# Fitting an antibody to the strands and helix of a DUF1876 protein

How does an antibody grip a surface where exposed backbone, small hydrophobic groups and opposite charges lie side by side? That was the problem posed by a DUF1876 domain-containing protein from Actinomycetota. Every structure and outcome here was computed, with no affinity measurement behind it.

Target sequence: MTHTWNVTVQLFDADDLVREGRLTTAHAVLTTSAGTTLEAHGEARRNPDDPPVPEIGEELATARALRDLADRLLAATSDDIAAFEHHPVHLDA

Starting antibody Fv: VH: QVQLVQSGAEVKKPGASVKVSCKASGYTFTTYFIHWVRQAPGQGLEWMGYIFPENGVTKYNEKFRGKATMTSDTSASTAYMELSSLRSDDTAVYYCARISRPSNALGYWGQGTTVTVSS VL: DIVMTQSPSTLSASVGDRVTITCKASQDIRKYLAWYQQKPGKAPKLLISDASTLESGVPSRFSGSGSGTEFTLTISSLQPDDFATYFCQQNLYQPWTFGQGTKLEIK

Numbering is sequential along each chain. Antibody residues carry VH or VL, and all other numbered residues are the target's. Initially, VH lay across the strands, around Val29, Thr37, Glu39 and His41, while VL faced the helix bearing Asp68, Asp71, Arg72 and Asp79. Each variant was made from the best design so far, the parent sequence.

## 1. VL position 93

Phenylalanine in place of VL Tyr93, in CDR-L3, scored level with the parent sequence, which was kept. Without its hydroxyl, the ring still rested on Ala75 but lost its hydrogen bond to His90 and its packing against Asp79. Apparently, neither counted for much.

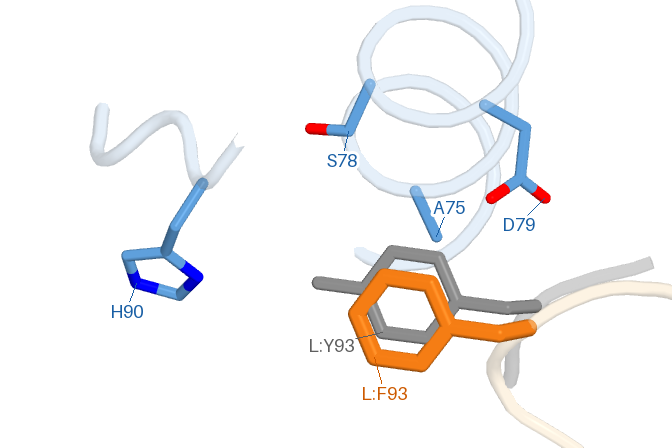
Phenylalanine (orange) in place of VL Tyr93 (gray), with target Ala75, Ser78, Asp79 and His90 in blue. Throughout, dashed lines are the polar contacts of just the one model drawn; the text counts only contacts that most of the models share.

## 2. VH positions 57 and 102

Tyrosine in place of VH Val57, together with serine in place of VH Pro102, gave a predicted gain. In CDR-H2, tyrosine covered Gly35, Thr36 and Thr37, a stretch valine had only grazed. In CDR-H3, serine gave up proline's contact with Thr25, but the backbone on either side of it now hydrogen-bonded to His41. VH Asn55 also gained a bond to Thr37. Both mutations were carried forward.

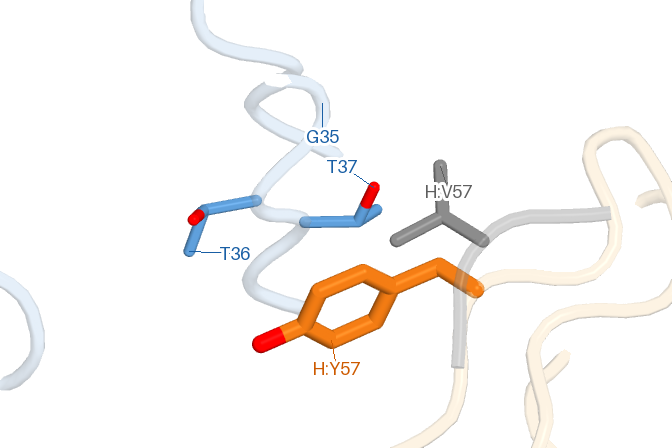
Tyrosine in place of VH Val57, with target Gly35, Thr36 and Thr37.

## 3. VH position 57

Putting valine back in place of VH Tyr57 made no appreciable predicted difference, so tyrosine stayed. The packing along Gly35 to Thr37 faded, as did the bond from VH Ser103 to His41. This suggested that replacing proline had supplied much of the preceding gain, perhaps by freeing the loop's backbone.

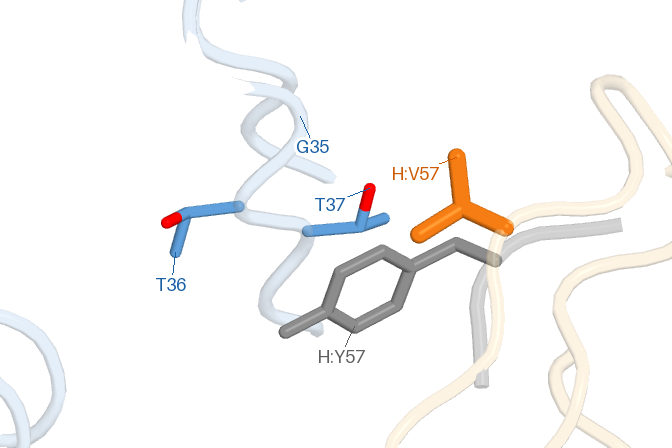
Valine in place of VH Tyr57, with target Gly35, Thr36 and Thr37.

## 4. VL position 32

Tryptophan in place of VL Tyr32 made a poorer predicted binder and was dropped. This CDR-L1 tyrosine had hydrogen-bonded to Asp68 and Asp71 while lying against Asp71 and Arg72. Tryptophan merely leaned on Asp68. The larger ring probably could not present a hydrogen-bond donor where the carboxylates needed one.

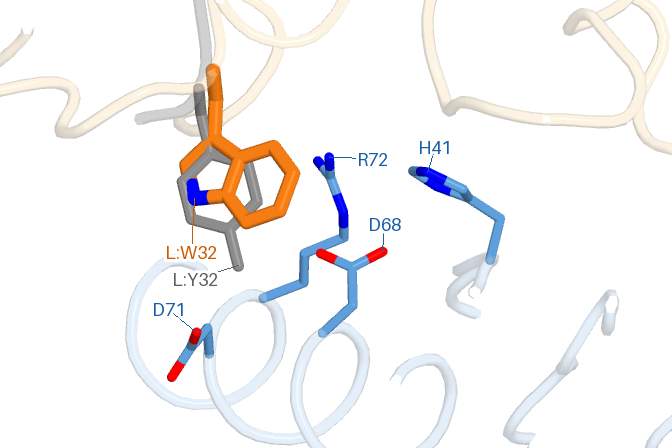
Tryptophan in place of VL Tyr32, with target Asp68, Asp71 and Arg72.

## 5. VH position 102

With arginine in place of VH Ser102, the prediction hardly moved, and serine remained. Serine had only brushed the target, whereas arginine made a salt bridge to Glu43 and a backbone bond to His41. Repulsion from nearby Arg45, and hydrogen bonds lost elsewhere to Thr37 and Asp68, may have cancelled the benefit.

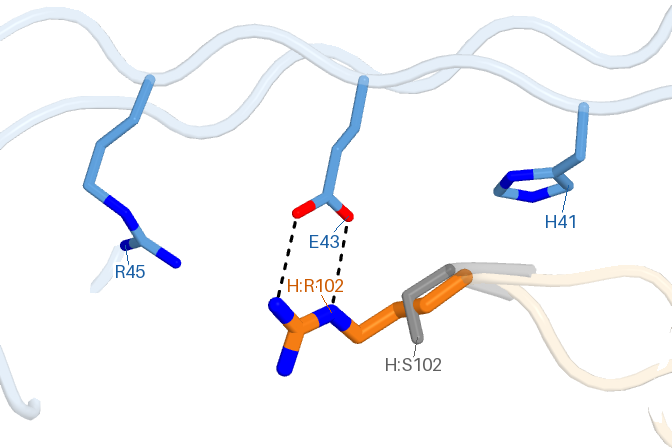
Arginine in place of VH Ser102, with target His41, Glu43 and Arg45.

## 6. VH position 104

Tryptophan in place of VH Asn104, in CDR-H3, was expected to hurt and was set aside. It kept contact with Arg72 and bonded to the backbone of Glu39, but surrendered asparagine's packing on His41 and bond to Asp68. VH Tyr50 also lost its bond to the Thr37 backbone, hinting that the bulk disturbed the wider fit.

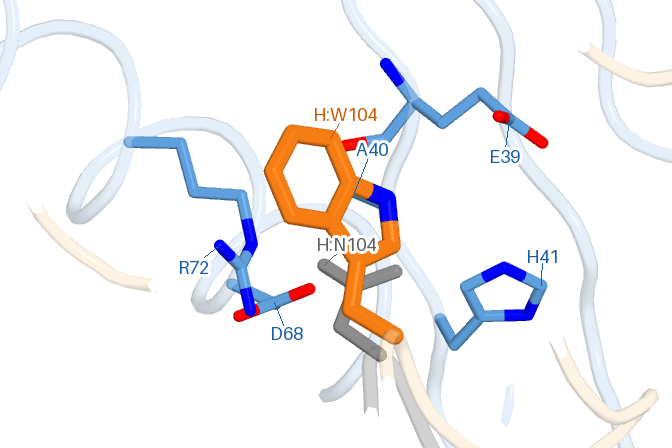
Tryptophan in place of VH Asn104, with target Glu39, His41, Asp68 and Arg72.

## 7. VL positions 27 and 32

Tryptophan in place of VL Gln27 and lysine in place of VL Tyr32 together scored alongside the parent sequence, and neither was adopted. Tryptophan settled against Pro88 and His90, on a loop glutamine had scarcely reached. Lysine traded tyrosine's contacts for a salt bridge to Asp68, close to the like charge of Arg72. Gains and costs may have balanced.

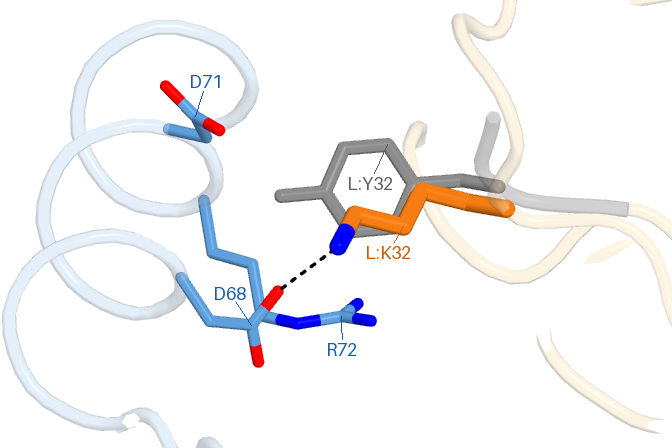
Lysine in place of VL Tyr32, with target Asp68, Asp71 and Arg72.

## 8. VH position 33

Valine in place of VH Phe33, in CDR-H1, was predicted to be neutral and was not kept. Phenylalanine had spanned Thr37, Leu38 and Glu39, while valine reached only Glu39. Other contacts slipped too, but VH Ile99 and VH Asn104 made new ones with His41, possibly compensating.

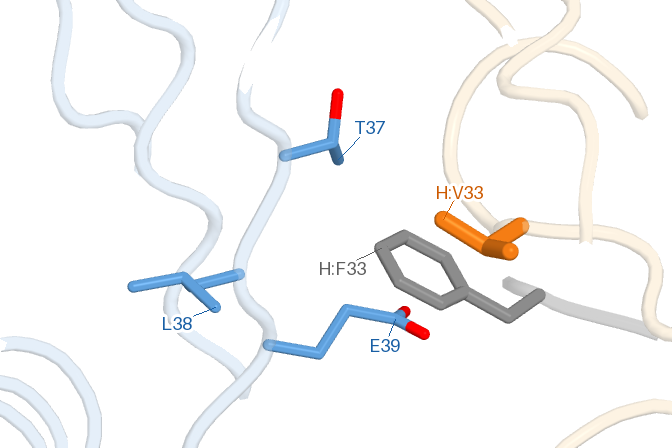
Valine in place of VH Phe33, with target Thr37, Leu38 and Glu39.

## 9. VL position 54

Tryptophan in place of VL Leu54 left predicted binding about the same, and leucine stayed. A backbone hydrogen bond from this CDR-L2 position to Arg19 disappeared, and tryptophan found no lasting partner. The position seemed peripheral.

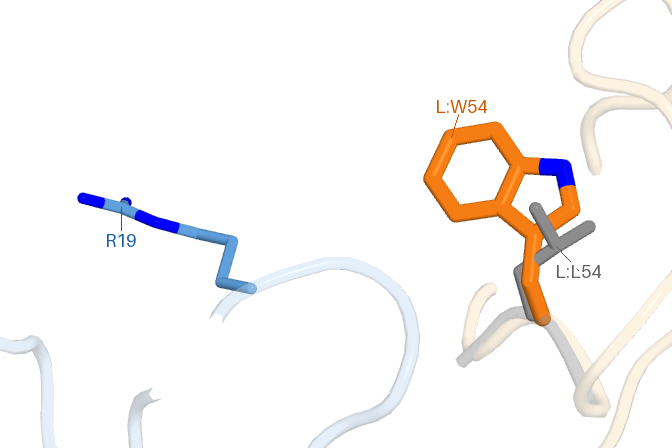
Tryptophan in place of VL Leu54, with target Arg19.

## 10. VH position 33

Histidine in place of VH Phe33 scored above the parent sequence and was carried forward. It preserved phenylalanine's packing and backbone bond while adding hydrogen bonds to Thr37 and Glu39. A ring with polar nitrogens plausibly suited these polar neighbours better. Elsewhere, VH Thr31 gained a bond to Gln10 and VH Asn55 switched from Thr37 to the Gly35 backbone, although VH Asn104 let go of Asp68.

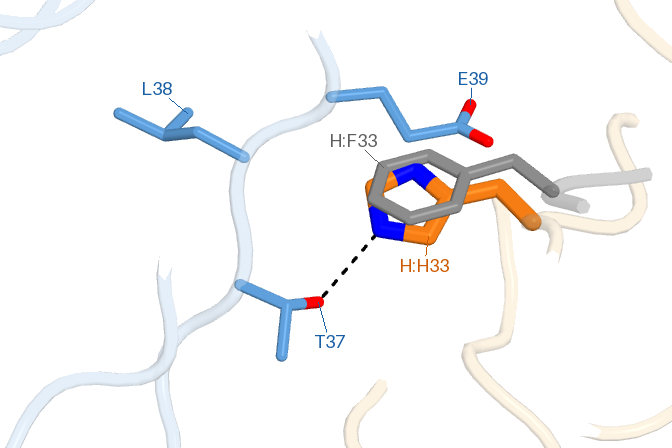
Histidine in place of VH Phe33, with target Thr37, Leu38 and Glu39.

## 11. VH position 57

Valine in place of VH Tyr57, tried on the new parent sequence, brought a predicted loss, so tyrosine was retained. Valine held Gly35 but not Thr36 or Thr37. VH Thr31 also left Gln10, and VH His33 left Leu38. Since this mutation had earlier been neutral, the tyrosine may have supported the arrangement that came with histidine.

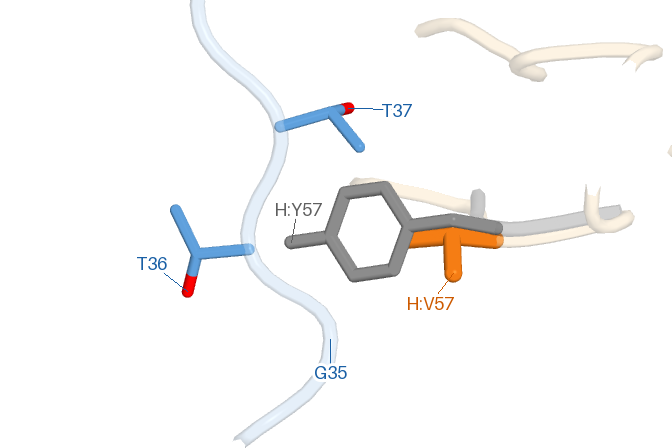
Valine in place of VH Tyr57, with target Gly35, Thr36 and Thr37.

## 12. VH positions 33 and 102

Phenylalanine in place of VH His33, combined with tyrosine in place of VH Ser102, scored about even with the parent sequence, which stood. Phenylalanine kept the packing but lost the hydrogen bonds to Thr37 and Glu39. Tyrosine maintained serine's backbone bond to His41 and reached Leu23. That contact might have offset losing histidine, but the tyrosine was never tested alone.

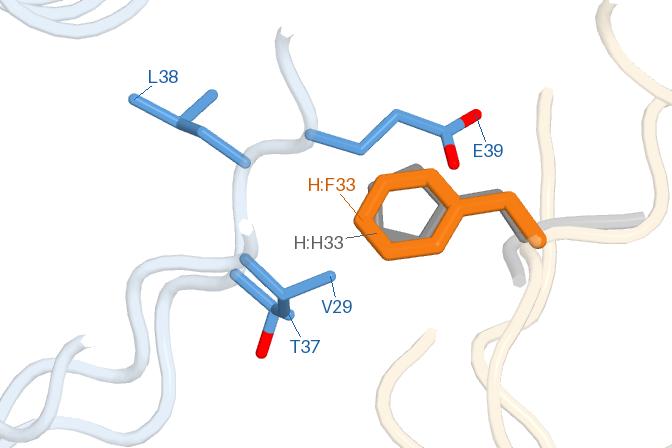
Phenylalanine in place of VH His33, with target Val29, Thr37, Leu38 and Glu39.

## 13. VH position 52 and VL position 91

A variant with asparagine in place of VH Phe52 and aspartate in place of VL Asn91 scored below the parent sequence and was discarded. In CDR-H2, aromatic packing on Val29 and Thr37 gave way to a hydrogen bond to Thr37. In CDR-L3, a hydrogen bond to Arg72 became a salt bridge. VH contacts with Gln10 and Leu38 were also lost.

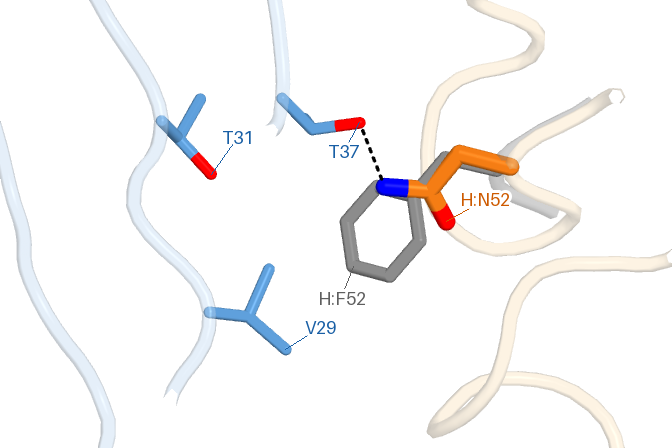
Asparagine in place of VH Phe52, with target Val29, Thr31 and Thr37.

## 14. VL position 91

Alone, aspartate in place of VL Asn91 produced no clear predicted change and was not adopted. The salt bridge to Arg72 again replaced a hydrogen bond, while VL Leu92 lost its packing on that arginine. The previous loss therefore pointed to VH position 52, where asparagine probably could not replace the ring's hydrophobic cover.

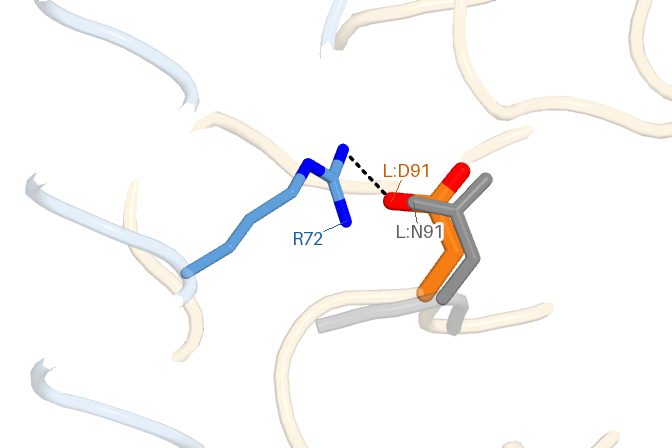
Aspartate in place of VL Asn91, with target Arg72.

## 15. VL position 94

Phenylalanine in place of VL Gln94 was expected neither to help nor to hurt, and glutamine remained. This CDR-L3 position bonded to Asp79 through its backbone with either side chain. The ring added packing on Leu38, perhaps offset by VL Leu92 slipping off Arg72.

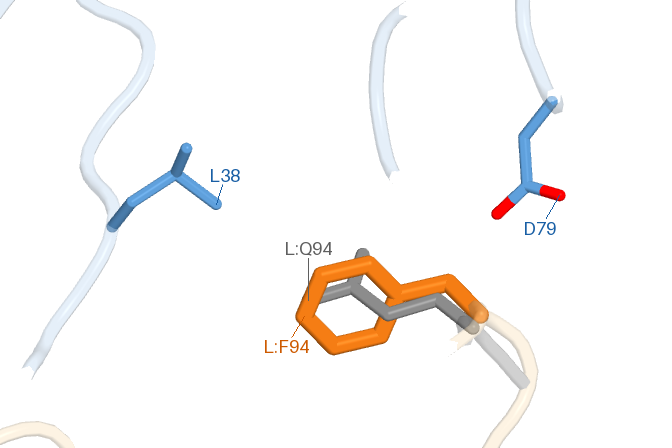
Phenylalanine in place of VL Gln94, with target Leu38 and Asp79.

## 16. VH position 99

Alanine in place of VH Ile99 made a better predicted binder, which became the parent sequence. Isoleucine had pressed against Glu39, which alanine hardly touched. Further along CDR-H3, however, VH Asn104 now packed on Glu39 and made a backbone bond to His41, and VH Ser102 met Glu43. Some packing on Thr37 and Arg72 was lost, but removing bulk seemingly let the loop settle against the strand.

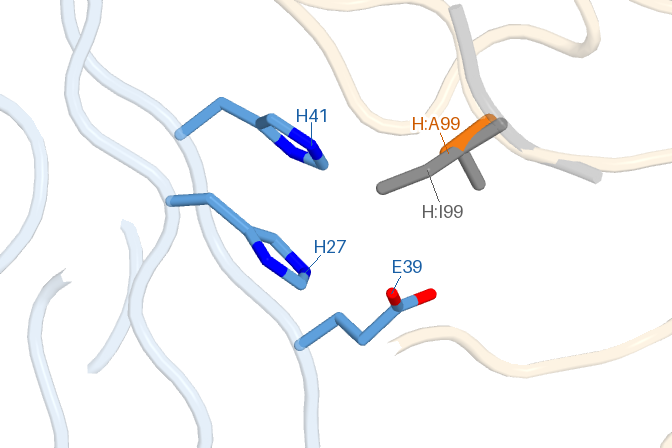
Alanine in place of VH Ile99, with target His27, Glu39 and His41.

## 17. VH position 100

Aspartate in place of VH Ser100 scored much like the parent sequence, which was kept. Both residues bonded to His41 through the CDR-H3 backbone, and the added charge found no partner.

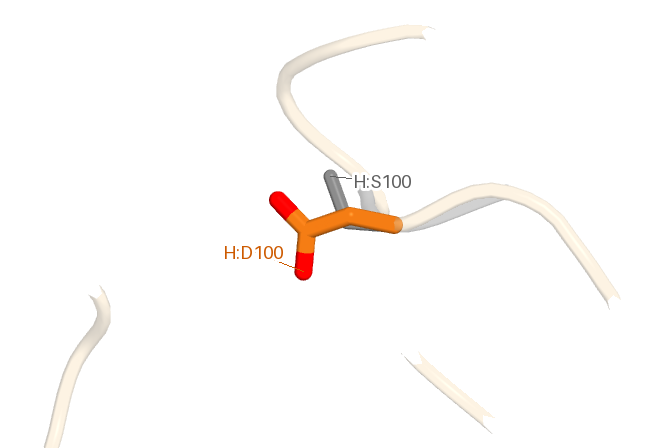
Aspartate in place of VH Ser100, with no target residue near enough to be drawn.

## 18. VH position 104

With threonine in place of VH Asn104, predicted binding held steady, and asparagine stayed. Threonine preserved the bonds to His41 and the packing on Arg72, but not the contacts with Glu39. Contacts elsewhere with Glu43, Arg72 and His90 also lapsed. Unlike tryptophan, a compact polar residue that still engaged His41 appeared sufficient.

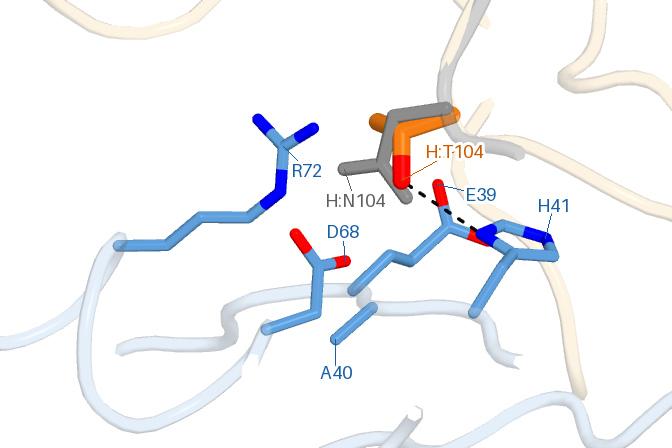
Threonine in place of VH Asn104, with target Glu39, His41 and Arg72.

## What the target asked of a binder

The best design was variant 16, which differed from the start by VH His33, VH Tyr57, VH Ala99 and VH Ser102. It scored far above the starting antibody, although its interface was predicted with only moderate confidence.

Final sequence: VH: QVQLVQSGAEVKKPGASVKVSCKASGYTFTTYHIHWVRQAPGQGLEWMGYIFPENGYTKYNEKFRGKATMTSDTSASTAYMELSSLRSDDTAVYYCARASRSSNALGYWGQGTTVTVSS VL: DIVMTQSPSTLSASVGDRVTITCKASQDIRKYLAWYQQKPGKAPKLLISDASTLESGVPSRFSGSGSGTEFTLTISSLQPDDFATYFCQQNLYQPWTFGQGTKLEIK

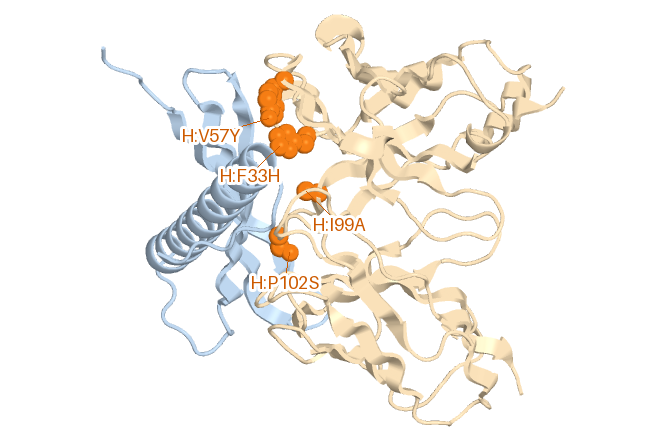
The final complex, with the target pale blue, the binder pale orange and the side chains that differ from the start as orange spheres.

Along the strands, the predictions favored a hydrogen-bonding histidine at VH 33 and aromatic cover from VH Phe52 and, once that histidine was present, VH Tyr57. In CDR-H3 they favored side chains that seemed to let the backbone reach His41: small at VH 99, serine over proline at VH 102, and compact and polar at VH 104.

On the helix, the original VL contacts were never bettered. VL Tyr32 hydrogen-bonded to Asp68 and Asp71, VL Arg30 paired with Asp71, VL Asn91 held Arg72, and the ring at VL 93 covered Ala75.

The predictions argued against tryptophan at VL 32 or VH 104, valine at VH 57 alongside VH His33, and probably a small polar residue at VH 52. New salt bridges brought no clear gain. What they favored most was a close fit along the strands, with rings over the exposed surface and hydrogen-bond partners for its polar groups.